# Shaping a nanobody against an actinomycete peptidase-domain protein

The target is a peptidase S24/S26A/S26B/S26C domain-containing protein from Actinomycetes: MSLPFGIAVVRGTSMEPTYVEGDRLVVRYTQRVRQGRPHVVHLPDGPDGPRPVAVKRITRRDGGGWWLSSDNPDGTDSRQFGPVGPQAVLGVVLFRLPRHGRISHP

The starting binder is a nanobody (VHH): DVQLVESGGGLVQPGGSLRLSCAASESISSDDPMAWYRQGPGEQRELVAVIISEDFTIYADSVKGRFTISRDNAKNMVYLLMSNLRPEDTAVYYCNRADRGPWGQGTQVTVSS

Computed backbone of the complex, before any changes:
């Protein structure tokens, strides 16, 4: 049996104050969207950059796609690049692990 | 809304054991994480253990090797087996759907000689 769960590590500041750099998030890998929750998504390529994988909140359906929101108002999200297609959704964040102390996972 | 009821707390001597139970009012998906938290006197609520599946559990370092989380989906139950208890484990213990309210009343565990 494959396990559809994993740990994502937050990079950057786009989800502040909800998440900060280095936060560890438990993720279920699925294309099924839970509106209002943070998700792991492929962002569109920027003018100068490769396709990043990022954490963004999915706030609403927009046509055949999904609107992404950074919790940090200064973050890049669908305000700049428009909605993303369903294939961009990699998983849903289930919860954040504690910021201090060591924890084990399988 | 799912209601969660904690039980099994009590007074126990250091080194003792207790098994906490969490009864859910309705079925919770076997893929949804369930967790135990605790809150000591004057402290913030802290994560103790998470179970996502039989093969995917996470423990705070302070309890690793002493506590075991498990679930029985047929009975809508989540358990926390606590062994080798220490005074620092004294707290009200809560179960929850990975920090998603509502919270129950909890069950008091007191470790004292």
């Amino acid at each position: 049996m494959s396990l559809p769960f994993g740990i994502a590590v937050v990079r950057g500041t786009s989800m502040e104050p909800t998440y900060v750099e280095g936060d560890r998030l438990v993720v279920r890998y699925t294309q099924r969207v839970r509106q209002g929750r943070p998700h792991v998504v492929h962002l569109p390529d920027g003018p100068d950059g490769p396709r990043p994988v990022a954490v963004k909140r999915i706030t609403r359906r927009d046509g055949g796609g999904w609107w992404l929101s950074s919790d940090n108002p200064d973050g890049t999200d669908s305000r700049q690049f428009g909605p993303v297609g369903p294939q961009a959704v990699l998983g849903v964040v289930l919860f954040r692990l504690p910021r201090h102390g060591r924890i084990s996972h399988p | 809304d799912v209601q969660l009821v904690e039980s099994g707390g009590g007074l126990v001597q250091p080194g003792g054991s207790l098994r906490l139970s969490c009864a859910a009012s309705e079925s919770i998906s076997s893929d949804d994480p369930m967790a135990w938290y605790r809150q000591g006197p004057g402290e913030q609520r802290e994560l103790v253990a998470v179970i996502i599946s039989e093969d995917f559990t996470i423990y705070a370092d302070s309890v690793k090797g002493r506590f075991t989380i498990s679930r029985d989906n047929a009975k809508n139950m989540v358990y926390l087996l606590m062994s080798n208890l220490r005074p620092e484990d004294t707290a009200v213990y809560y179960c929850n759907r990975a920090d998603r309210g509502p919270w129950g009343q909890g069950t008091q565990v007191t470790v004292s000689s």

The site on the target combines strand residues (Phe5, Gly6, Val26, Arg28 and Leu94 to Arg96) with loop residues (Leu97, Pro98 and Arg102 to Pro106). Every structure and outcome here is a computational prediction, and none comes from an assay.

Nanobody residues are numbered sequentially along the chain, and all swaps are in the nanobody. Each mutant is built on, and compared with, the current lead. At first that is the starting sequence, which has no reliably modelled position on the target.

## The three CDR loops

The first mutant has tyrosine in place of Asp31 and serine in place of Pro33, both in CDR1, and is predicted to diminish binding. It trades a negative charge for an aromatic ring and frees a backbone that proline restrains. Neither version docks convincingly, so contacts cannot explain the decline.

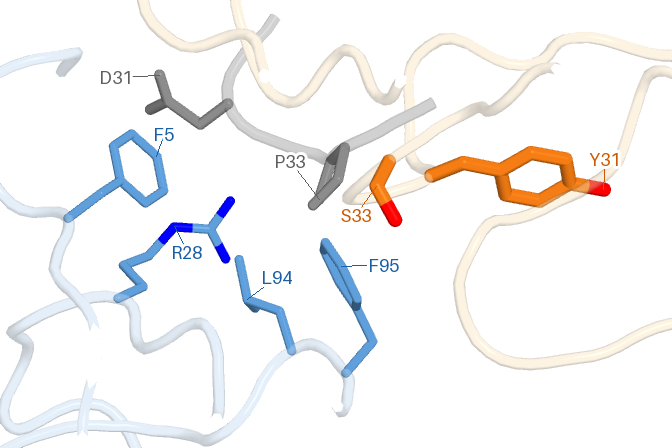
Tyr31 and Ser33 are shown with target Phe5, Arg28, Leu94 and Phe95, with old side chains gray, new ones orange and target residues blue. Throughout, dashed lines are the polar contacts of just the one model drawn; only those that persist from model to model count as bonds in the text.

Phenylalanine in place of Ala98, in CDR3, is expected to hurt. A large ring offers more nonpolar surface than a methyl group but also needs room. The binder's placement remains uncertain, leaving the cause open.

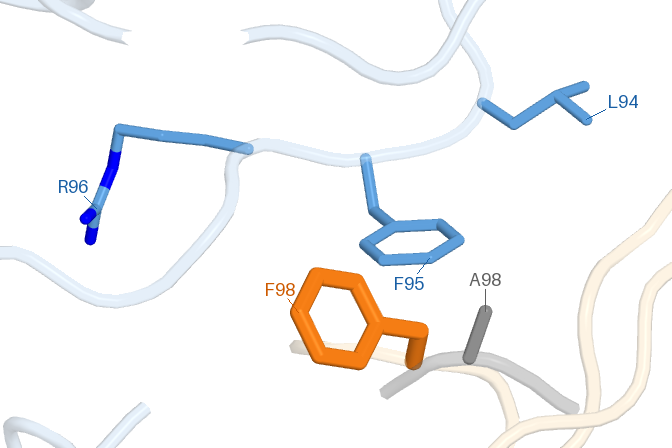
Phenylalanine replaces Ala98, with target Leu94, Phe95 and Arg96 drawn.

With valine in place of Pro33 and phenylalanine in place of Tyr59 in CDR2, the predicted effect is neutral. Both swaps are chemically mild, and the complex is still too poorly defined to reveal contacts. The current lead stays.

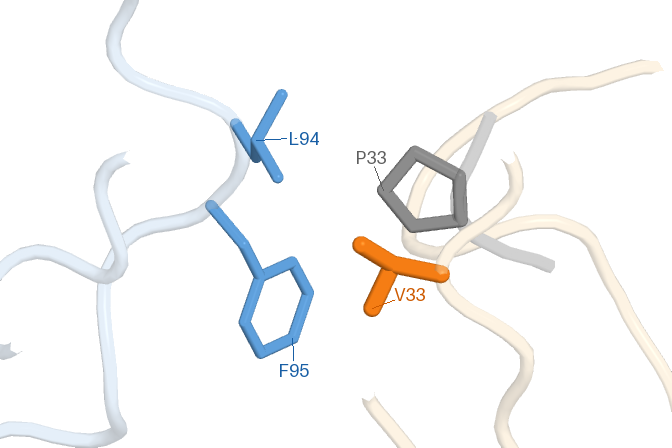
Valine replaces Pro33, with target Leu94 and Phe95 drawn.

The modelled interaction gets weaker with glycine in place of Ile58 in CDR2. Glycine removes a hydrophobic side chain and loosens the backbone. Either could matter, but there is no dependable pose in which to check.

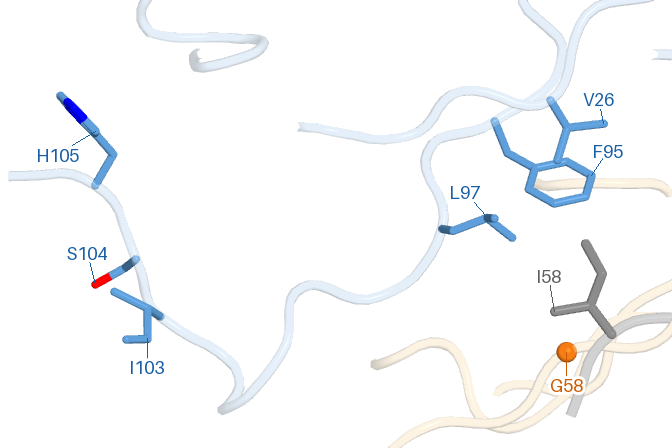
Glycine replaces Ile58, with target Val26, Phe95, Leu97 and Ile103 to His105 drawn.

Proline in place of Ala98 is predicted to boost binding. The nanobody now takes up a credible position, with its new proline resting against target Phe95. Proline often packs well on aromatic rings, and it may also hold CDR3 in a suitable shape. This mutant becomes the current lead.

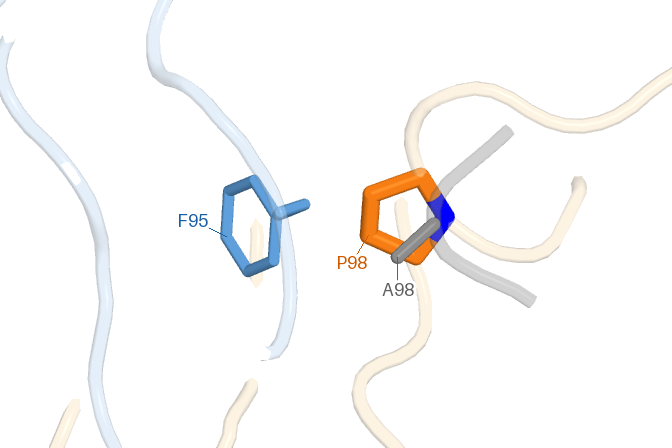
Proline replaces Ala98, with target Phe95 drawn.

## Around the target's strands and the adjoining loop

Glutamate in place of Asp31, together with valine in place of Ile52 in CDR2, is expected to help. Asp31 lies against target Arg28 and forms a salt bridge with it. The longer Glu31 pairs with target Arg32 instead, while its backbone hydrogen-bonds to Arg28. Val52 keeps isoleucine's contacts with target Phe5 and Phe95. The rearranged polar contacts may explain the gain, though neither swap is tested alone. Both enter the current lead.

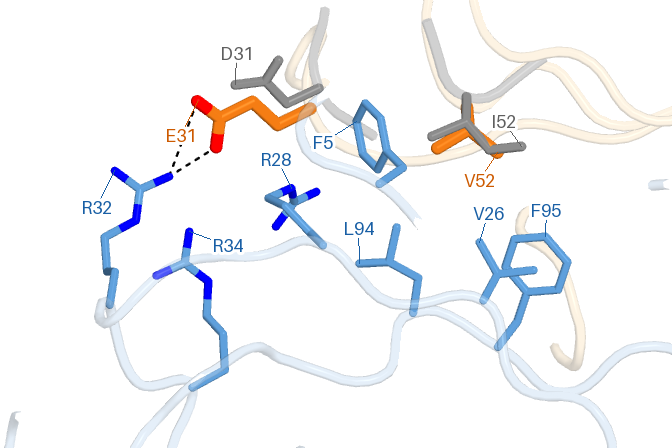
Glu31 and Val52 are shown with target residues including Phe5, Arg28, Arg32 and Phe95.

Methionine in place of both Pro33 and Tyr59 is predicted to be strongly deleterious. In the current lead, Pro33 sits against target Leu94 and Phe95, while Tyr59 only grazes target Ile103. The mutant has no trustworthy pose. Flexible methionine may be a poor substitute for proline's compact ring, although the loss of Tyr59 could contribute.

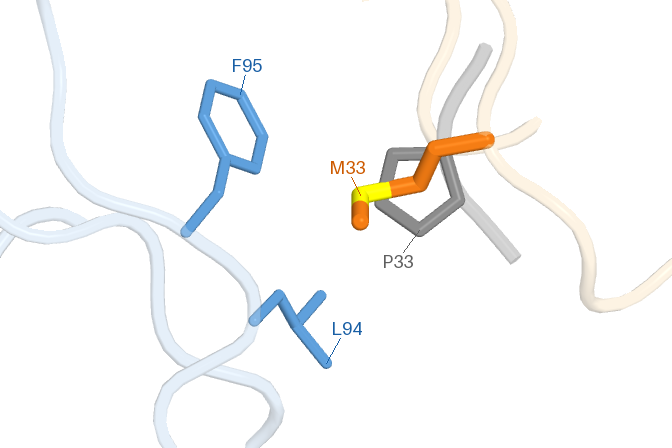
Methionine replaces Pro33, with target Leu94 and Phe95 drawn.

Next come leucine in place of Pro33 and threonine in place of Val52, and the modelled interaction gets much weaker. Both original residues touch target Phe95, with Pro33 also meeting Leu94 and Val52 meeting Phe5. Leucine adds bulk, while threonine brings a hydroxyl to a nonpolar surface. Either might account for the loss of a defined complex.

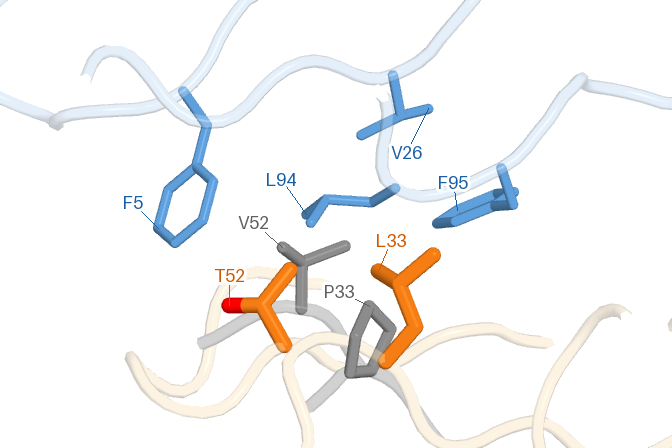
The Leu33 and Thr52 mutant is laid onto the earlier design's pose, with target Phe5, Val26, Leu94 and Phe95 drawn.

Lysine in place of Ile58 is expected to hurt badly. Isoleucine nestles against target Leu97, Ile103 and Pro106, and with lysine the binder no longer docks reliably. These nonpolar neighbors offer nothing to offset a positive charge. Together with the glycine result, this suggests that the position needs hydrophobic packing.

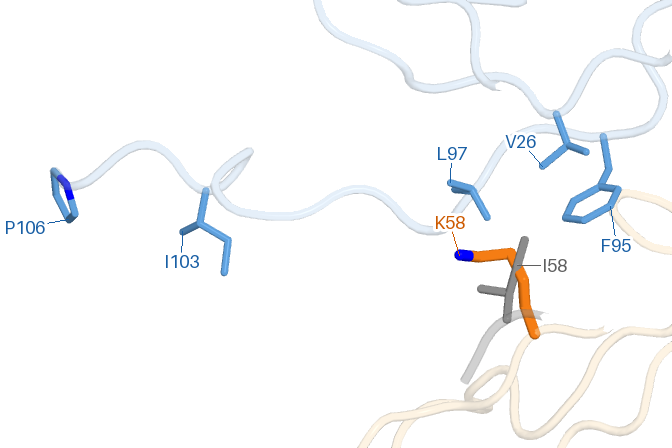
Lysine replaces Ile58, with target Val26, Phe95, Leu97, Ile103 and Pro106 drawn.

A mutant with arginine in place of Pro33 and tryptophan in place of Pro98 is predicted to diminish binding sharply. Both prolines lie against target Phe95, and without them the placement becomes uncertain. Two small, rigid residues give way to very large ones, which plausibly crowd this surface, but their effects cannot be separated.

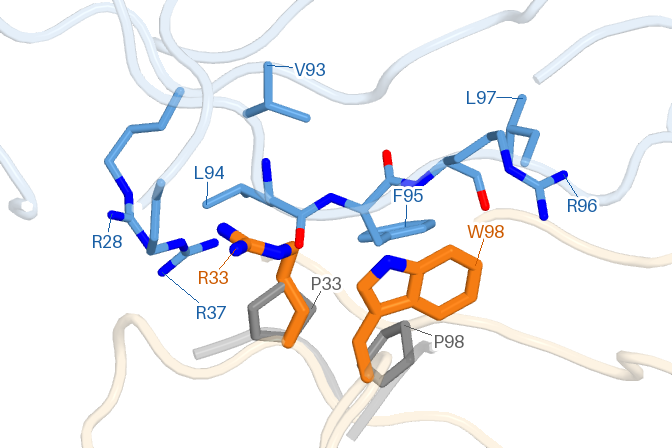
The Arg33 and Trp98 mutant is laid onto the earlier design's pose, with target residues including Arg28, Leu94, Phe95 and Arg96.

Glutamine in place of Asp32 in CDR1, paired with alanine in place of Val52, is predicted to be deleterious. Asp32 just brushes target Arg28, whereas Gln32 has no lasting contact. Ala52 still touches target Phe5 but no longer reaches Phe95. Nearby, binder Phe56 exchanges target Leu3 for Gly6 and Ile7. Thinner packing at position 52 is a reasonable explanation, as is removing a negative charge near an arginine.

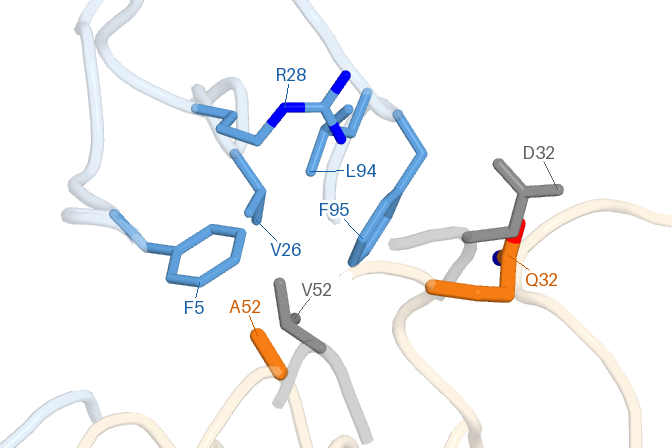
Gln32 and Ala52 are shown with target Phe5, Val26, Arg28, Leu94 and Phe95.

With phenylalanine in place of Tyr59 and serine in place of Asp99 in CDR3, the modelled interaction gets weaker. Where Tyr59 skims target Ile103, Phe59 forms a hydrogen bond between its backbone and that of target Ser104. Asp99, however, hydrogen-bonds to the backbone of target Arg96, a residue that the shorter serine scarcely reaches. That lost bond may outweigh the new one.

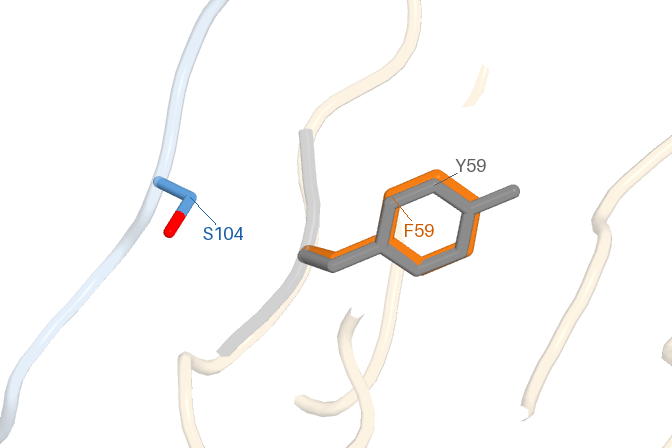
Phenylalanine replaces Tyr59, with target Ser104 drawn.

Leucine in place of Val52 and lysine in place of Thr57, both in CDR2, are predicted to be beneficial together. Leu52 keeps the contact with target Phe5 and meets Val26 instead of Phe95, while binder Ser53 loses touch with Phe5. Neither threonine nor lysine at position 57 engages the target consistently. Leucine's longer reach may suit this hydrophobic surface, though an indirect effect of lysine remains possible. The current lead takes both swaps.

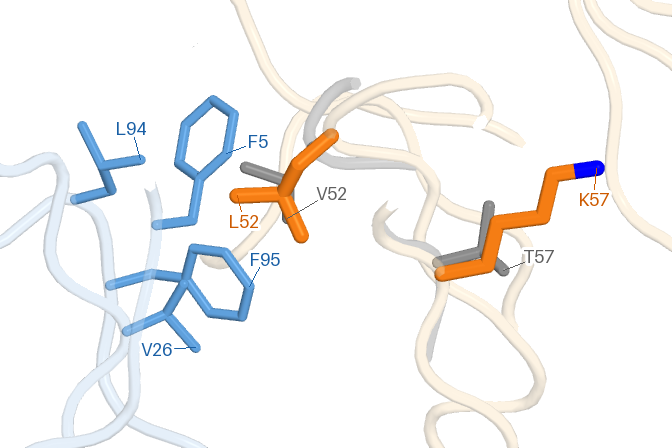
Leu52 and Lys57 are shown with target Phe5, Val26, Leu94 and Phe95.

## CDR3 and the Phe95 patch

Glutamine in place of the binder's Pro98 is expected to hurt severely. Proline's contact with target Phe95 gives way to packing on Leu94 and a hydrogen bond to target Arg37, and the nanobody shifts. Binder Asp32 gains a salt bridge with target Arg28, Pro33 meets Phe5, and Ala35 meets Phe95. Meanwhile, binder Phe56 leaves Phe5, and Ile58 leaves Ile103 and Pro106. The new contacts apparently cannot repay the packing lost in CDR2, which suggests that proline helps set the whole binder's orientation.

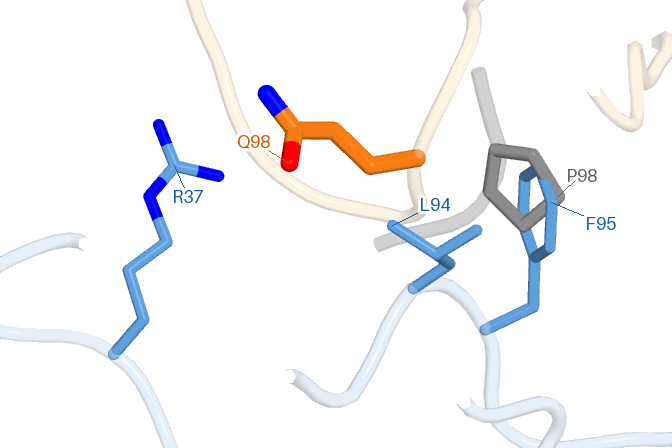
Glutamine replaces Pro98, with the old binder laid onto the new pose and target Arg37, Leu94 and Phe95 drawn.

## CDR2 from position 55 to 59

Leucine in place of Asp55, with tyrosine in place of Ile58, is predicted to diminish binding greatly. Asp55 has no regular partner, and Leu55 only grazes target Leu3. Tyr58 keeps target Leu97 and adds the target's Pro98, but gives up Ile103 and Pro106. As the binder moves, Leu52 slides from target Val26 to Phe95, Pro33 loses Phe95, and framework Asp61 loses its backbone hydrogen bond with target Arg102. The ring may fit poorly where isoleucine sat, although Leu55 could share responsibility.

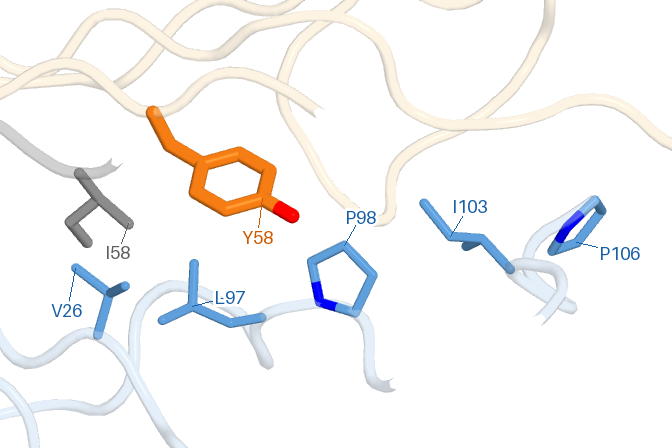
Tyrosine replaces Ile58, with target Val26, Leu97, Pro98, Ile103 and Pro106 drawn.

The modelled interaction gets far weaker with isoleucine in place of Phe56. The phenyl ring lies against target Phe5 and Gly6, and the mutant has no well-defined position. Glycine leaves backbone exposed, which a flat ring can cover more readily than a branched side chain. Hydrophobicity alone therefore seems insufficient here.

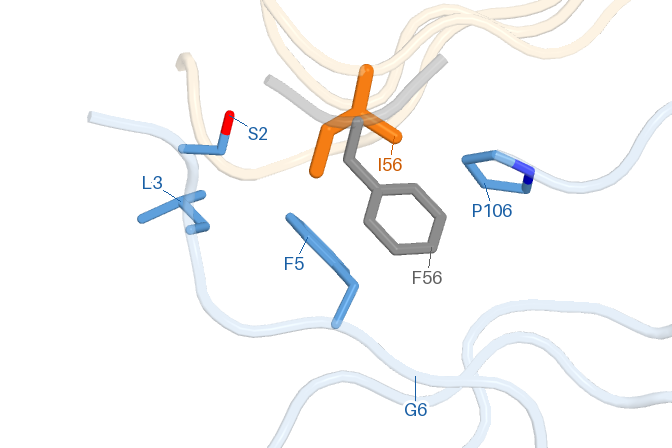
Isoleucine replaces Phe56, with target Ser2, Leu3, Phe5, Gly6 and Pro106 drawn.

Valine in place of both Ile58 and Tyr59 is predicted to be highly deleterious. Ile58 spans target Leu97, Ile103 and Pro106, Tyr59 touches Ile103 lightly, and the mutant fails to settle on the target. Valine may be too short at position 58, but removing the neighboring ring could also disturb the nanobody.

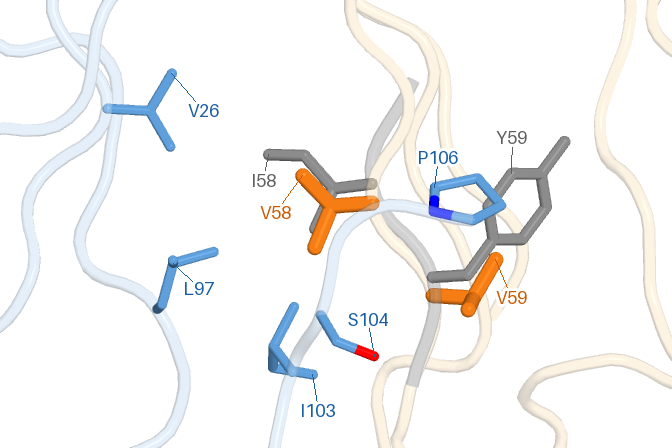
Val58 and Val59 are shown with target Val26, Leu97, Ile103, Ser104 and Pro106.

## The whole interface

The best design overall carries Glu31, Leu52, Lys57 and Pro98: DVQLVESGGGLVQPGGSLRLSCAASESISSEDPMAWYRQGPGEQRELVAVILSEDFKIYADSVKGRFTISRDNAKNMVYLLMSNLRPEDTAVYYCNRPDRGPWGQGTQVTVSS

It is predicted to bind far better than the starting nanobody, with moderate confidence in the modelled interface.

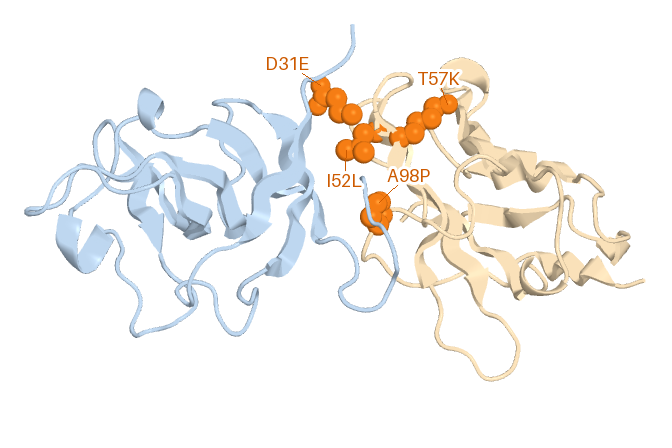
The final complex shows the target in pale blue, the binder in pale orange and side chains that differ from the start as orange spheres.

The predictions favor closely fitted nonpolar side chains over the target's strands. Target Phe95 is covered by the binder's Pro33, Val50 and Pro98, with Pro33 also touching Leu94. Proline at position 98 has the clearest support, outperforming alanine and glutamine in single swaps. Position 52 appears to suit an aliphatic residue large enough to bridge target Phe5 and Val26, while position 56 favors an aromatic ring over Phe5 and Gly6. On the loop side, binder Ile58 fits against target Leu97, Ile103 and Pro106, and framework Leu47 meets the target's Pro98.

Hydrogen bonds complete the modelled interface. The backbone of binder Glu31 bonds to target Arg28, and Asp99 bonds to the backbone of target Arg96. In the framework, Asp61 lies along target Arg102 to Ser104, bonding to Arg102 and Ser104, while Lys64 bonds to the backbone of target His105. These two framework residues are never varied, so their importance is untested.

The predictions argue against glycine or lysine at binder position 58, phenylalanine or glutamine at 98, and isoleucine at 56. On the less certain evidence of paired swaps, they also discourage bulky residues at 33, small or polar ones at 52, tyrosine or valine at 58, and serine at 99. Above all, they favor preserving the hydrophobic fit over adding polar contacts that displace it.